Interviewer: The target is chorismate--pyruvate lyase from Moraxellaceae: MTQLTTLADYLHSTGSLTALLEAKAGKALTVQVLYEGFRPLTRPEKQSLGLVLHRPALGKVRTVALYGNDAEPWVRATSIFPLAHLTGSAKRLQHLKTTPIGYVLFKRRRTLPHTRTVRFDNDLNAWGRHTVYDWYGKKLLISEWFLPEFAARLG

The starting design is a 70-residue minibinder: MSSEERFKVAIEALFEFVEQNGLDPSDAEFTKHDNGKGAKIVASAKGEEDAKKYLKYVKEQAEKEEAAAQ

Here is the predicted structure of the unmutated complex.
């Protein structure tokens, strides 16, 4: 089991972020669901997902706060599944409650084709990674922000 | 060097570039395009001059890491 020690380690890592965070915390994470439902996607979200910008698009959105072994959350994560892409085998992805979506996506030790952007979010005062995965032609967006209490533990 | 290792080096270079140049951290970003068989990495910053410095710095850090791995 590889120990991750820097923020860059977490930003570049592949596989289950939940498993990595649980290893760091020494216990199971507590998950607080901040939002879950269908909503219109914003223009930046549509652009990231390769959707037609001038047309409305609905997506299933789930936002959670992940707590490690601190009183403050370690990670805020948002998953976005465009409704138009929730067909066939991809429909099972919308039913992942606390299961890390990365674990489902990385079976067989390979990552799916994806684009990952690392950038800083001034509102959260946090570095984030924003990954658009290509699941057999269907796209989904997973955004993960490493919040200040977690980043401070890494130095 | 694997694409994951190159991406980590690029992230570390981003952190150093922002700090060394006194940039607002939201002014820079780093994107990896991974098609499952290989990866392409793109860096950007606000302003053409800063983008040139950033790309140069990222390339230099990657070359140092590959040389150290020989």
């Amino acid at each position: 089991m590889t120990q991750l020690t820097t923020l860059a380690d977490y930003l570049h890592s592949t596989g289950s972020l939940t498993a990595l965070l649980e290893a760091k915390a020494g216990k199971a994470l507590t998950v607080q669901v901040l939002y879950e439902g269908f909503r219109p996607l914003t223009r930046p979200e549509k652009q990231s997902l390769g959707l037609v910008l001038h047309r409305p698009a609905l997506g299933k959105v789930r936002t959670v706060a992940l707590y490690g072994n601190d009183a403050e959350p370690w990670v805020r994560a948002t998953s976005i599944f465009p409704l138009a892409h929730l067909t066939g085998s991809a429909k099972r992805l919308q039913h992942l409650k606390t299961t890390p979506i990365g674990y489902v996506l990385f079976k067989r030790r390979r990552t799916l084709p994806h684009t990952r952007t690392v950038r800083f979010d001034n509102d959260l005062n946090a570095w984030g990674r924003h990954t658009v995965y290509d699941w057999y032609g269907k796209k989904l967006l997973i955004s993960e922000w490493f919040l200040p209490e977690f980043a401070a533990r890494l130095g | 060097m694997s694409s994951e290792e190159r991406f980590k080096v690029a992230i570390e270079a981003l952190f150093e570039f922002v700090e060394q140049n006194g940039l607002d951290p939201s002014d820079a970003e780093f994107t990896k395009h991974d098609n499952g068989k290989g990866a392409k990495i793109v860096a950007s910053a606000k302003g053409e001059e800063d983008a040139k410095k950033y790309l140069k710095y990222v390339k230099e850090q990657a070359e140092k890491e590959e040389a150290a791995a020989q």

Where do they meet?

Designer: The binder's first strand pairs with the target strand running from His114 to Val118. Its first helix lays Phe7, Ile11, Leu14 and Phe15 across a largely hydrophobic patch that includes target Leu7, Ala8, Leu11, His12, Val118 and Trp127. The loop between them reaches target Phe120 and Asn122. All structures here are computed, and every effect on binding comes from a calculated interface score rather than an experiment.

Interviewer: The first step edits the binder's second helix with Glu65→Ala. What happens?

Designer: Glu65 has no stable contact with the target. The variant is far superior by the score and becomes the current lead. Ala65 makes no stable contact either, so the interface doesn't explain the gain. Alanine favors helices and may steady the binder's fold.

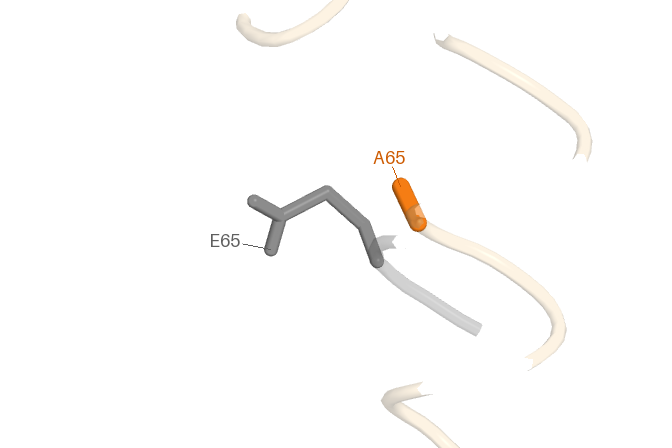
Glu65→Ala, with no target residue near enough to draw; close-ups show the old side chain in gray, the new one in orange and target residues in blue. The close-ups each come from a single predicted structure, whose polar contacts are dashed; only those that persist from model to model count as bonds in the text.

Interviewer: What about Lys32→Trp, in the first strand?

Designer: Lys32 lies against target His114 and hydrogen-bonds to it, while its backbone pairs with target Arg116. Predicted binding is much weaker with tryptophan, so lysine stays. Only the backbone bond survives. A rigid ring probably cannot replace a flexible chain whose polar tip reaches the histidine.

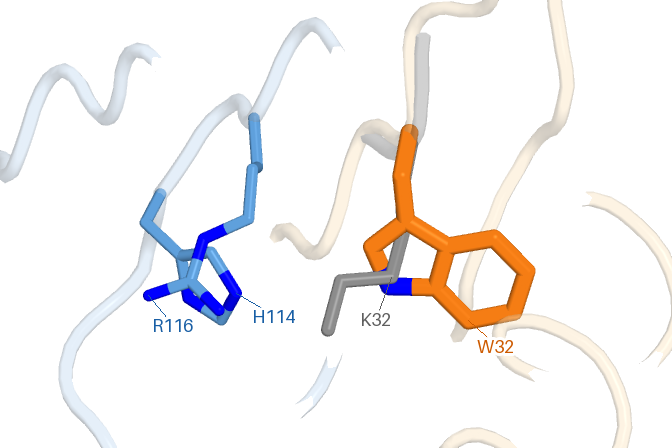
Lys32→Trp with target His114 and Arg116.

Interviewer: And Phe30→Tyr, on the same strand?

Designer: In the current lead, Phe30 rests against target Val118 and shares a backbone hydrogen bond with it. The modelled interface deteriorates, and the edit is dropped. Tyr30 keeps the bond but loses the packing, and binder Lys8 slips off target Ala8. The added hydroxyl may make the ring too large or polar for this spot.

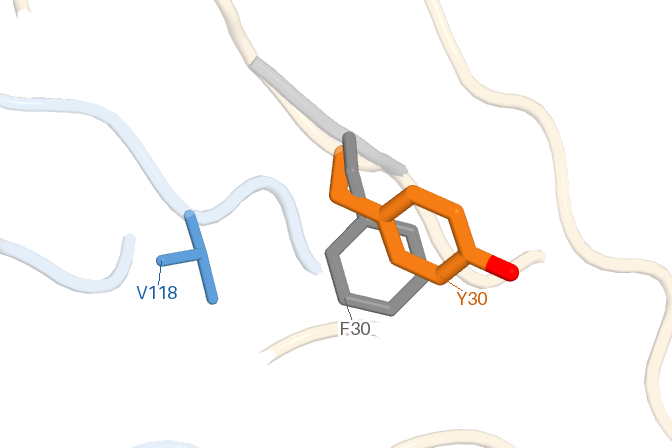
Phe30→Tyr beside target Val118.

Interviewer: How do the loop edits Ser26→Phe and Asn35→Met fare together?

Designer: Ser26 hydrogen-bonds to target Asn122, and Asn35 just grazes target Pro113. The pair is predicted to be very damaging and is set aside. The variant cannot be placed reliably on the target, so its contacts are unknown. Losing the serine hydroxyl may matter, but either edit could be responsible.

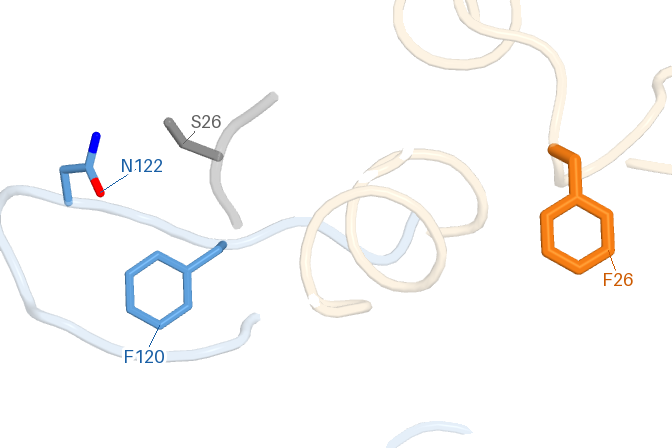
Ser26→Phe, with the variant laid onto the earlier design's pose, near target Phe120 and Asn122.

Interviewer: What comes of Ser2→Thr with Lys32→Leu?

Designer: Ser2, at the binder's tip, has no lasting target contact, while Lys32 engages target His114 and Arg116. This variant is predicted to bind far more weakly, leaving the lead unchanged. Thr2 remains free, Leu32 keeps just the backbone bond, and binder Lys8 loses its packing with target Ala8. The edits aren't separated, but as with tryptophan, losing target His114 is a plausible cause.

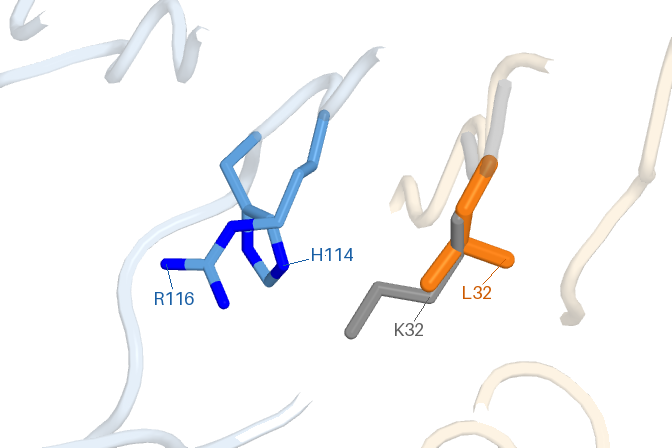
Lys32→Leu with target His114 and Arg116.

Interviewer: And Ser26→Val by itself?

Designer: This replaces the loop serine bonded to target Asn122. The result is far inferior by the score, so serine stays. Val26 touches target Phe120 and Asn122, but the hydrogen bond is gone, as is binder Lys8's contact with target Ala8. Nonpolar packing seems a poor substitute for a small polar partner to the asparagine.

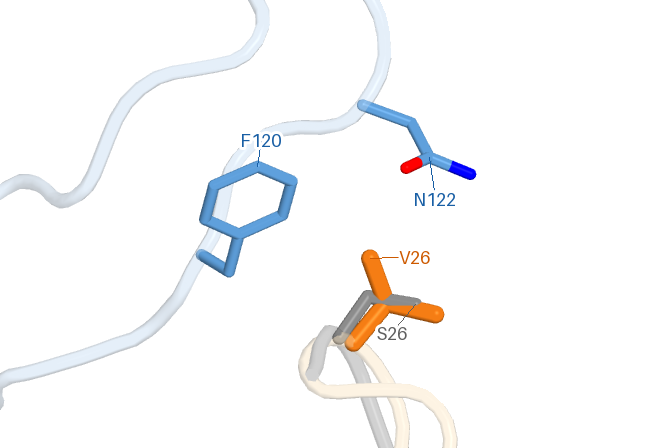
Ser26→Val beside target Phe120 and Asn122.

Interviewer: In the first helix, what do Lys8→His and Phe15→Tyr do?

Designer: Lys8 forms a salt bridge with target Asp9 and lies against target Ala8 and His12. Phe15 nestles among target Leu7, Ala8, Leu11 and Trp127. Predicted binding is much weaker, and neither edit is kept. No trustworthy pose emerges. Histidine is shorter and mostly uncharged, and tyrosine brings a hydroxyl to a greasy patch, so either might hurt.

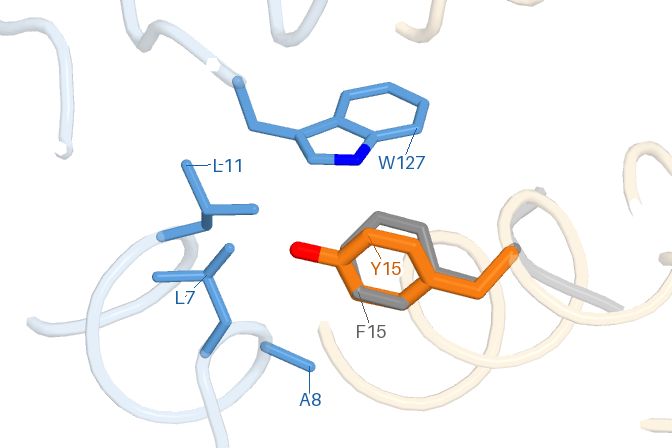
Phe15→Tyr with target Leu7, Ala8, Leu11 and Trp127.

Interviewer: What about Leu14→Gln with Asp24→Ala?

Designer: Leu14, in the helix, leans on target Trp127, and Asp24, in the loop, brushes target Asn122. The pair is predicted to be damaging and is dropped. Gln14 still meets the tryptophan, while Ala24 has no stable contact. A polar amide may suit that ring less than leucine does, though the lost aspartate could also count.

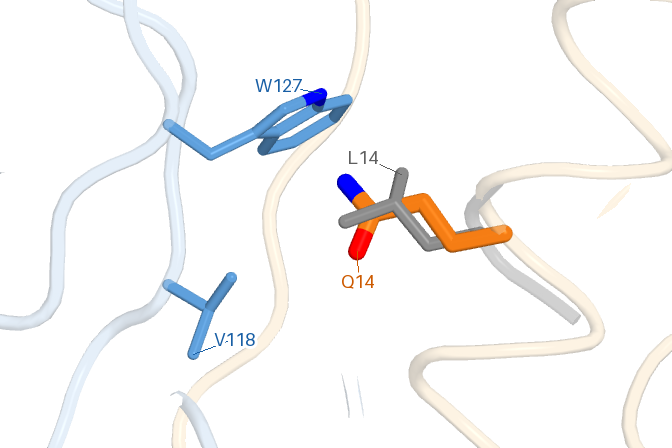
Leu14→Gln near target Val118 and Trp127.

Interviewer: How does Ala28→Thr do?

Designer: Ala28, early in the first strand, only skims target Arg119. The variant is predicted to bind more weakly, so alanine remains. Thr28 lightly touches target Arg119 and Trp127, and binder Glu29 stops packing against that arginine. The branched side chain may nudge its neighbor out of place.

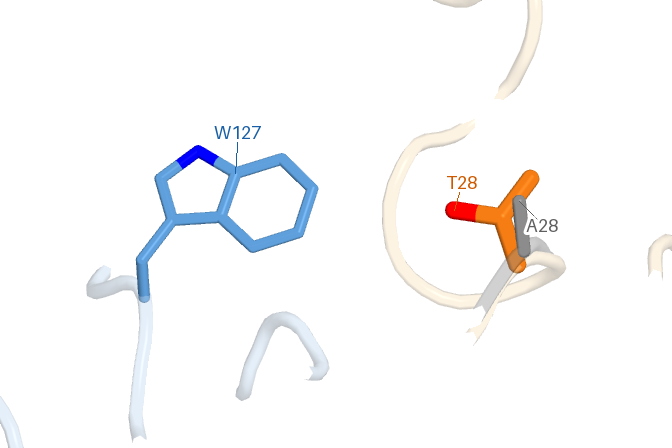
Ala28→Thr near target Trp127.

Interviewer: And Asp34→Ser, at the strand's other end?

Designer: Asp34 sits against target His114 and pairs with its backbone. Serine is inferior by the score and isn't adopted. Both contacts persist, so they don't account for the drop.

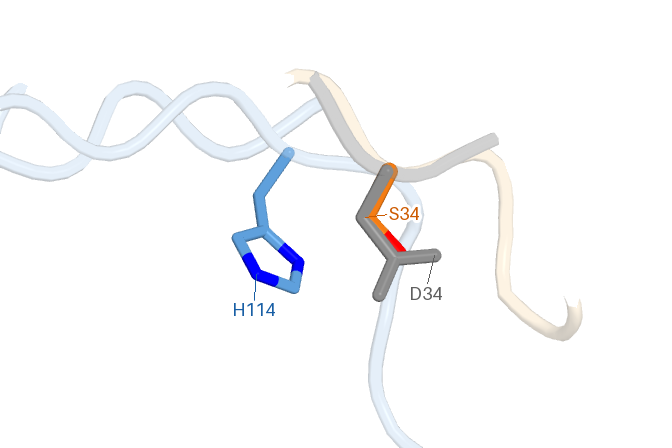
Asp34→Ser beside target His114.

Interviewer: What if Phe30→Tyr comes with Asp34→Leu?

Designer: Phe30 and Asp34 meet target Val118 and His114 respectively, each through packing and a backbone bond. The combination is predicted to be severely damaging, and the lead stands. Its placement is too uncertain for contacts to be read. Tyrosine was already unfavorable alone, and leucine may add to the cost.

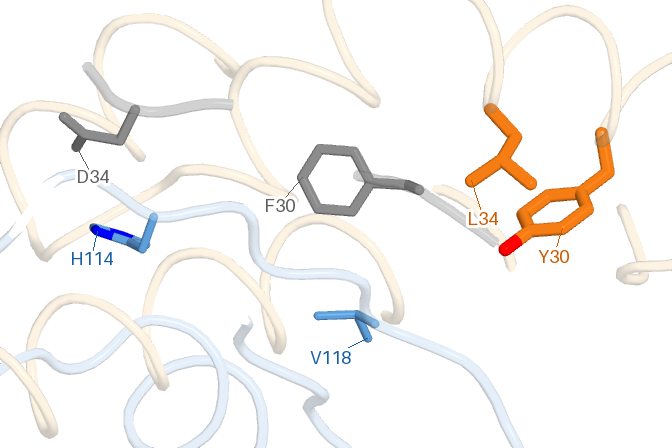
Phe30→Tyr and Asp34→Leu, with the variant laid onto the earlier design's pose, beside target His114 and Val118.

Interviewer: The next step pairs Gly47→Asp with Leu55→Lys. Where are those?

Designer: Gly47 is in a loop and Leu55 in the second helix, neither in steady contact with the target. Predicted binding is stronger, and both edits join Ala65 in the current lead. The new residues make no steady contact either. An effect on the binder's fold or surface polarity is possible, but neither edit can be credited alone.

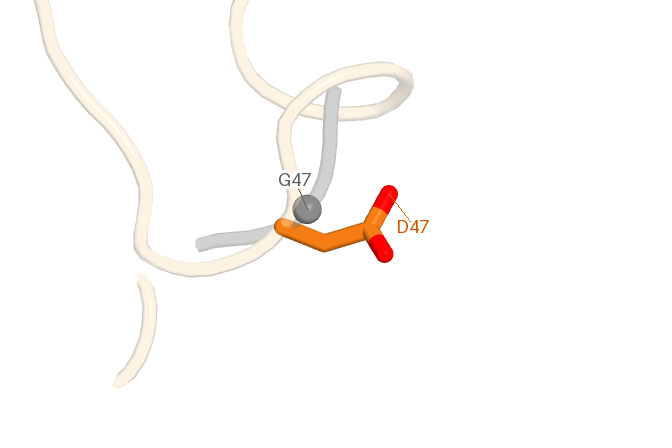
Gly47→Asp, with no target residue near enough to draw.

Interviewer: What does Phe30→Leu do?

Designer: Phe30 still has its packing and backbone bond with target Val118. With leucine the design is predicted to bind much more tightly, and it becomes the current lead. Leu30 retains only the backbone bond, and binder His33 stops packing against target Thr115, so added contact isn't the explanation. Since the larger tyrosine did harm, a smaller hydrophobic side chain may let strand and helix settle more comfortably.

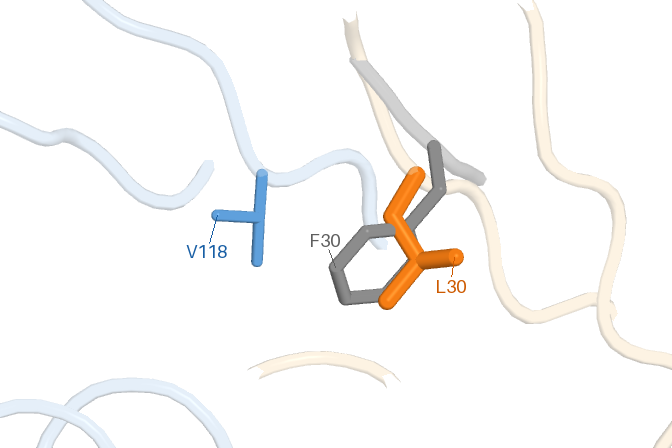
Phe30→Leu beside target Val118.

Interviewer: And next door, Glu29→Thr?

Designer: Glu29 lies across target Thr117 and Arg119, forming a salt bridge with the arginine. Predicted binding is about the same, so the lead keeps glutamate. Thr29 holds only the packing with the arginine. The salt bridge appears dispensable, perhaps because water competes for those charges.

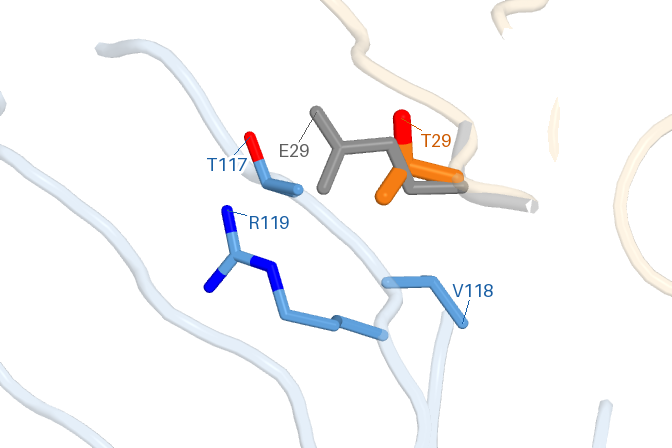
Glu29→Thr with target Thr117, Val118 and Arg119.

Interviewer: How about Glu4→Ser together with Leu30→Val?

Designer: Glu4, early in the first helix, touches and hydrogen-bonds to target Thr14, while Leu30 pairs with target Val118. The edits are predicted to be tolerated, without displacing the lead. Ser4 bonds to target His12 instead, and Val30 preserves the pairing. Binder Glu12 gains packing with target Ala8, and binder Asp24 a hydrogen bond to target Asn122. These shifts may balance out, and valine fits the idea of a compact side chain at position 30.

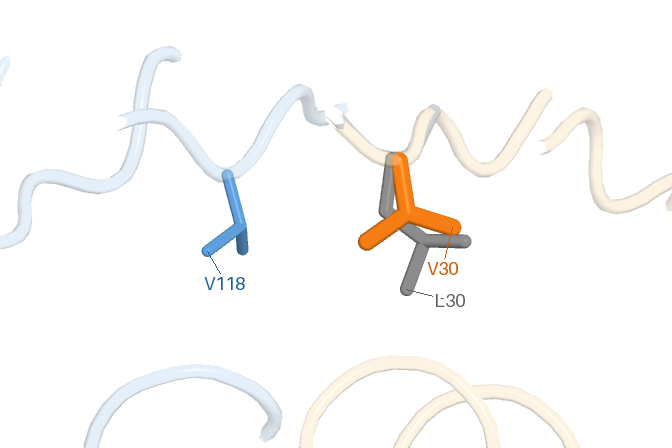
Leu30→Val beside target Val118.

Interviewer: What follows from Phe15→Val with Asp34→His?

Designer: Phe15 now touches target Leu7, Leu11 and Trp127, and Asp34 meets target His114. The variant is roughly level by the score and isn't carried forward. Val15 reaches only the tryptophan, while His34 keeps the old contacts and adds target Thr111. Binder Glu12 and Asp24 again engage target Ala8 and Asn122. Those gains may offset the lost helix packing, so neither edit is necessarily neutral alone.

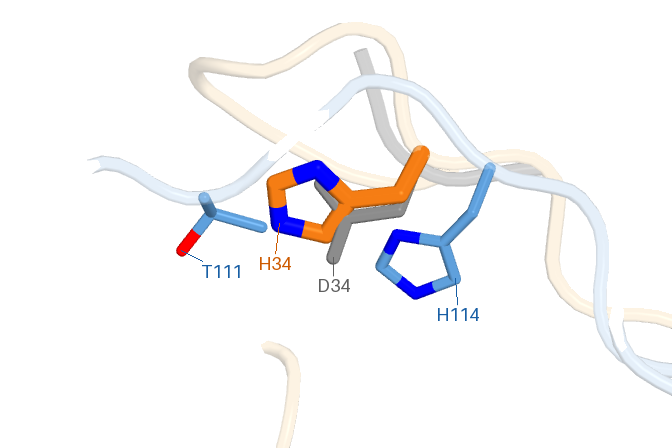
Asp34→His with target Thr111 and His114.

Interviewer: And Ile11→Trp with Asp34→Thr?

Designer: Ile11, midway along the first helix, fits among target Ala8, Leu11, His12 and Val118, while Asp34 pairs with target His114. The modelled interface deteriorates sharply, and both edits are dropped. Both positions keep their contacts, Trp11 adds target Trp127, and binder His33 regains packing with target Thr115. However, binder Phe15 loses target Leu7 and Leu11, and binder Pro25 loses target Trp127. The bulky ring probably pushes its neighbors off the patch, although threonine may contribute.

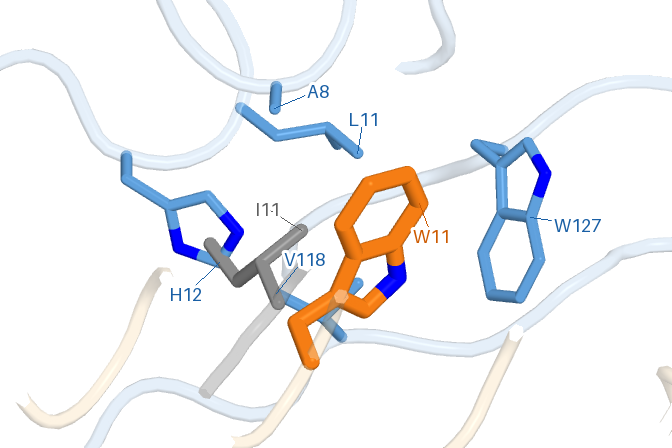
Ile11→Trp among target Ala8, Leu11, His12, Val118 and Trp127.

Interviewer: What about Val18→Leu, further along that helix?

Designer: Val18 has no persistent target contact. Predicted binding hardly changes, so valine stays. The longer leucine reaches target Trp127, but that ring already has several partners and may gain little from another.

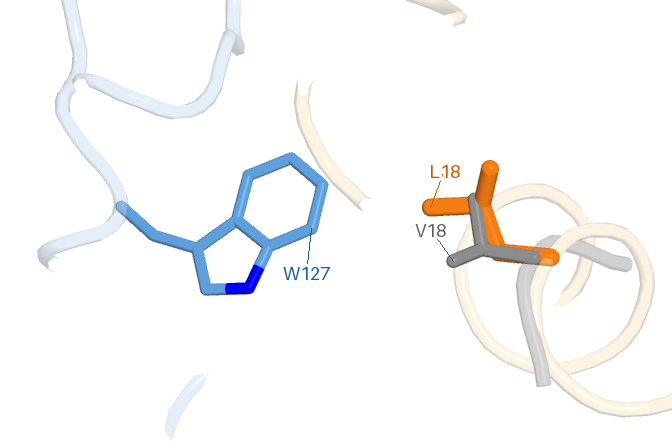
Val18→Leu near target Trp127.

Interviewer: And Glu12→Leu, in the same helix?

Designer: Glu12 only grazes target Ala8 in the current lead. The edit is predicted to be tolerated, with no clear advantage, and isn't kept. Leu12 packs against the alanine, probably burying too little surface to matter.

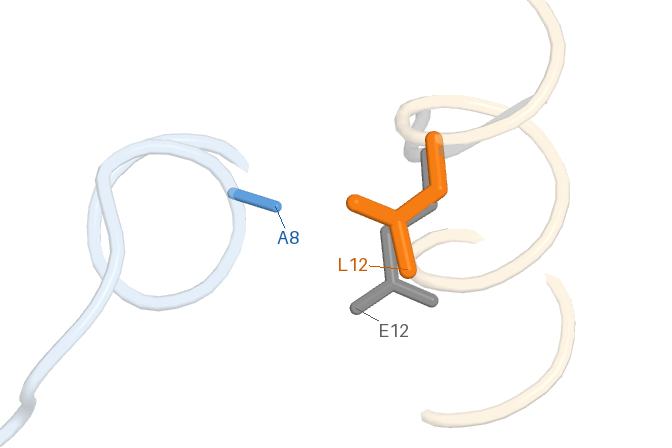
Glu12→Leu beside target Ala8.

Interviewer: Which design comes out best overall?

Designer: The one carrying Phe30→Leu, Gly47→Asp, Leu55→Lys and Glu65→Ala. It is far superior to the start by the score, and its interface is predicted with confidence. Its sequence is: MSSEERFKVAIEALFEFVEQNGLDPSDAELTKHDNGKGAKIVASAKDEEDAKKYKKYVKEQAEKAEAAAQ

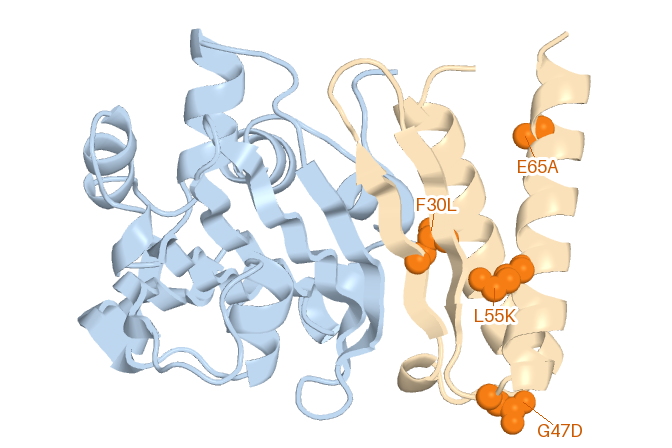
The whole final complex, with the target in pale blue, the binder in pale orange and side chains that differ from the start as orange spheres.

Interviewer: So what does this target want from a binder?

Designer: The predictions favor a strand paired with target His114, Arg116 and Val118, beside a helix covering the hydrophobic patch. Binder Phe7, Ile11, Leu14 and Phe15 supply that cover, helped by Pro25, while Lys8 bridges to target Asp9. Their roles rest on modelled contacts and, for some, paired edits. Single edits give clearer support to a small polar serine at binder position 26, facing target Asn122, and a long polar lysine at 32, facing target His114.

Along the binder's strand, the predictions prefer leucine to phenylalanine or tyrosine at 30, alanine to threonine at 28, and aspartate to serine at 34, while the salt bridge from 29 looks optional. Off the interface, they favor Ala65 and the pairing of Asp47 with Lys55.

They argue against hydrophobic replacements at binder positions 26 and 32 and, less certainly, against great bulk at 11 or polarity at 14. Extra nonpolar contact from 12 or 18 brings no clear predicted gain, so preserving the polar anchors and a comfortable fit appears to matter more than touching more of the target.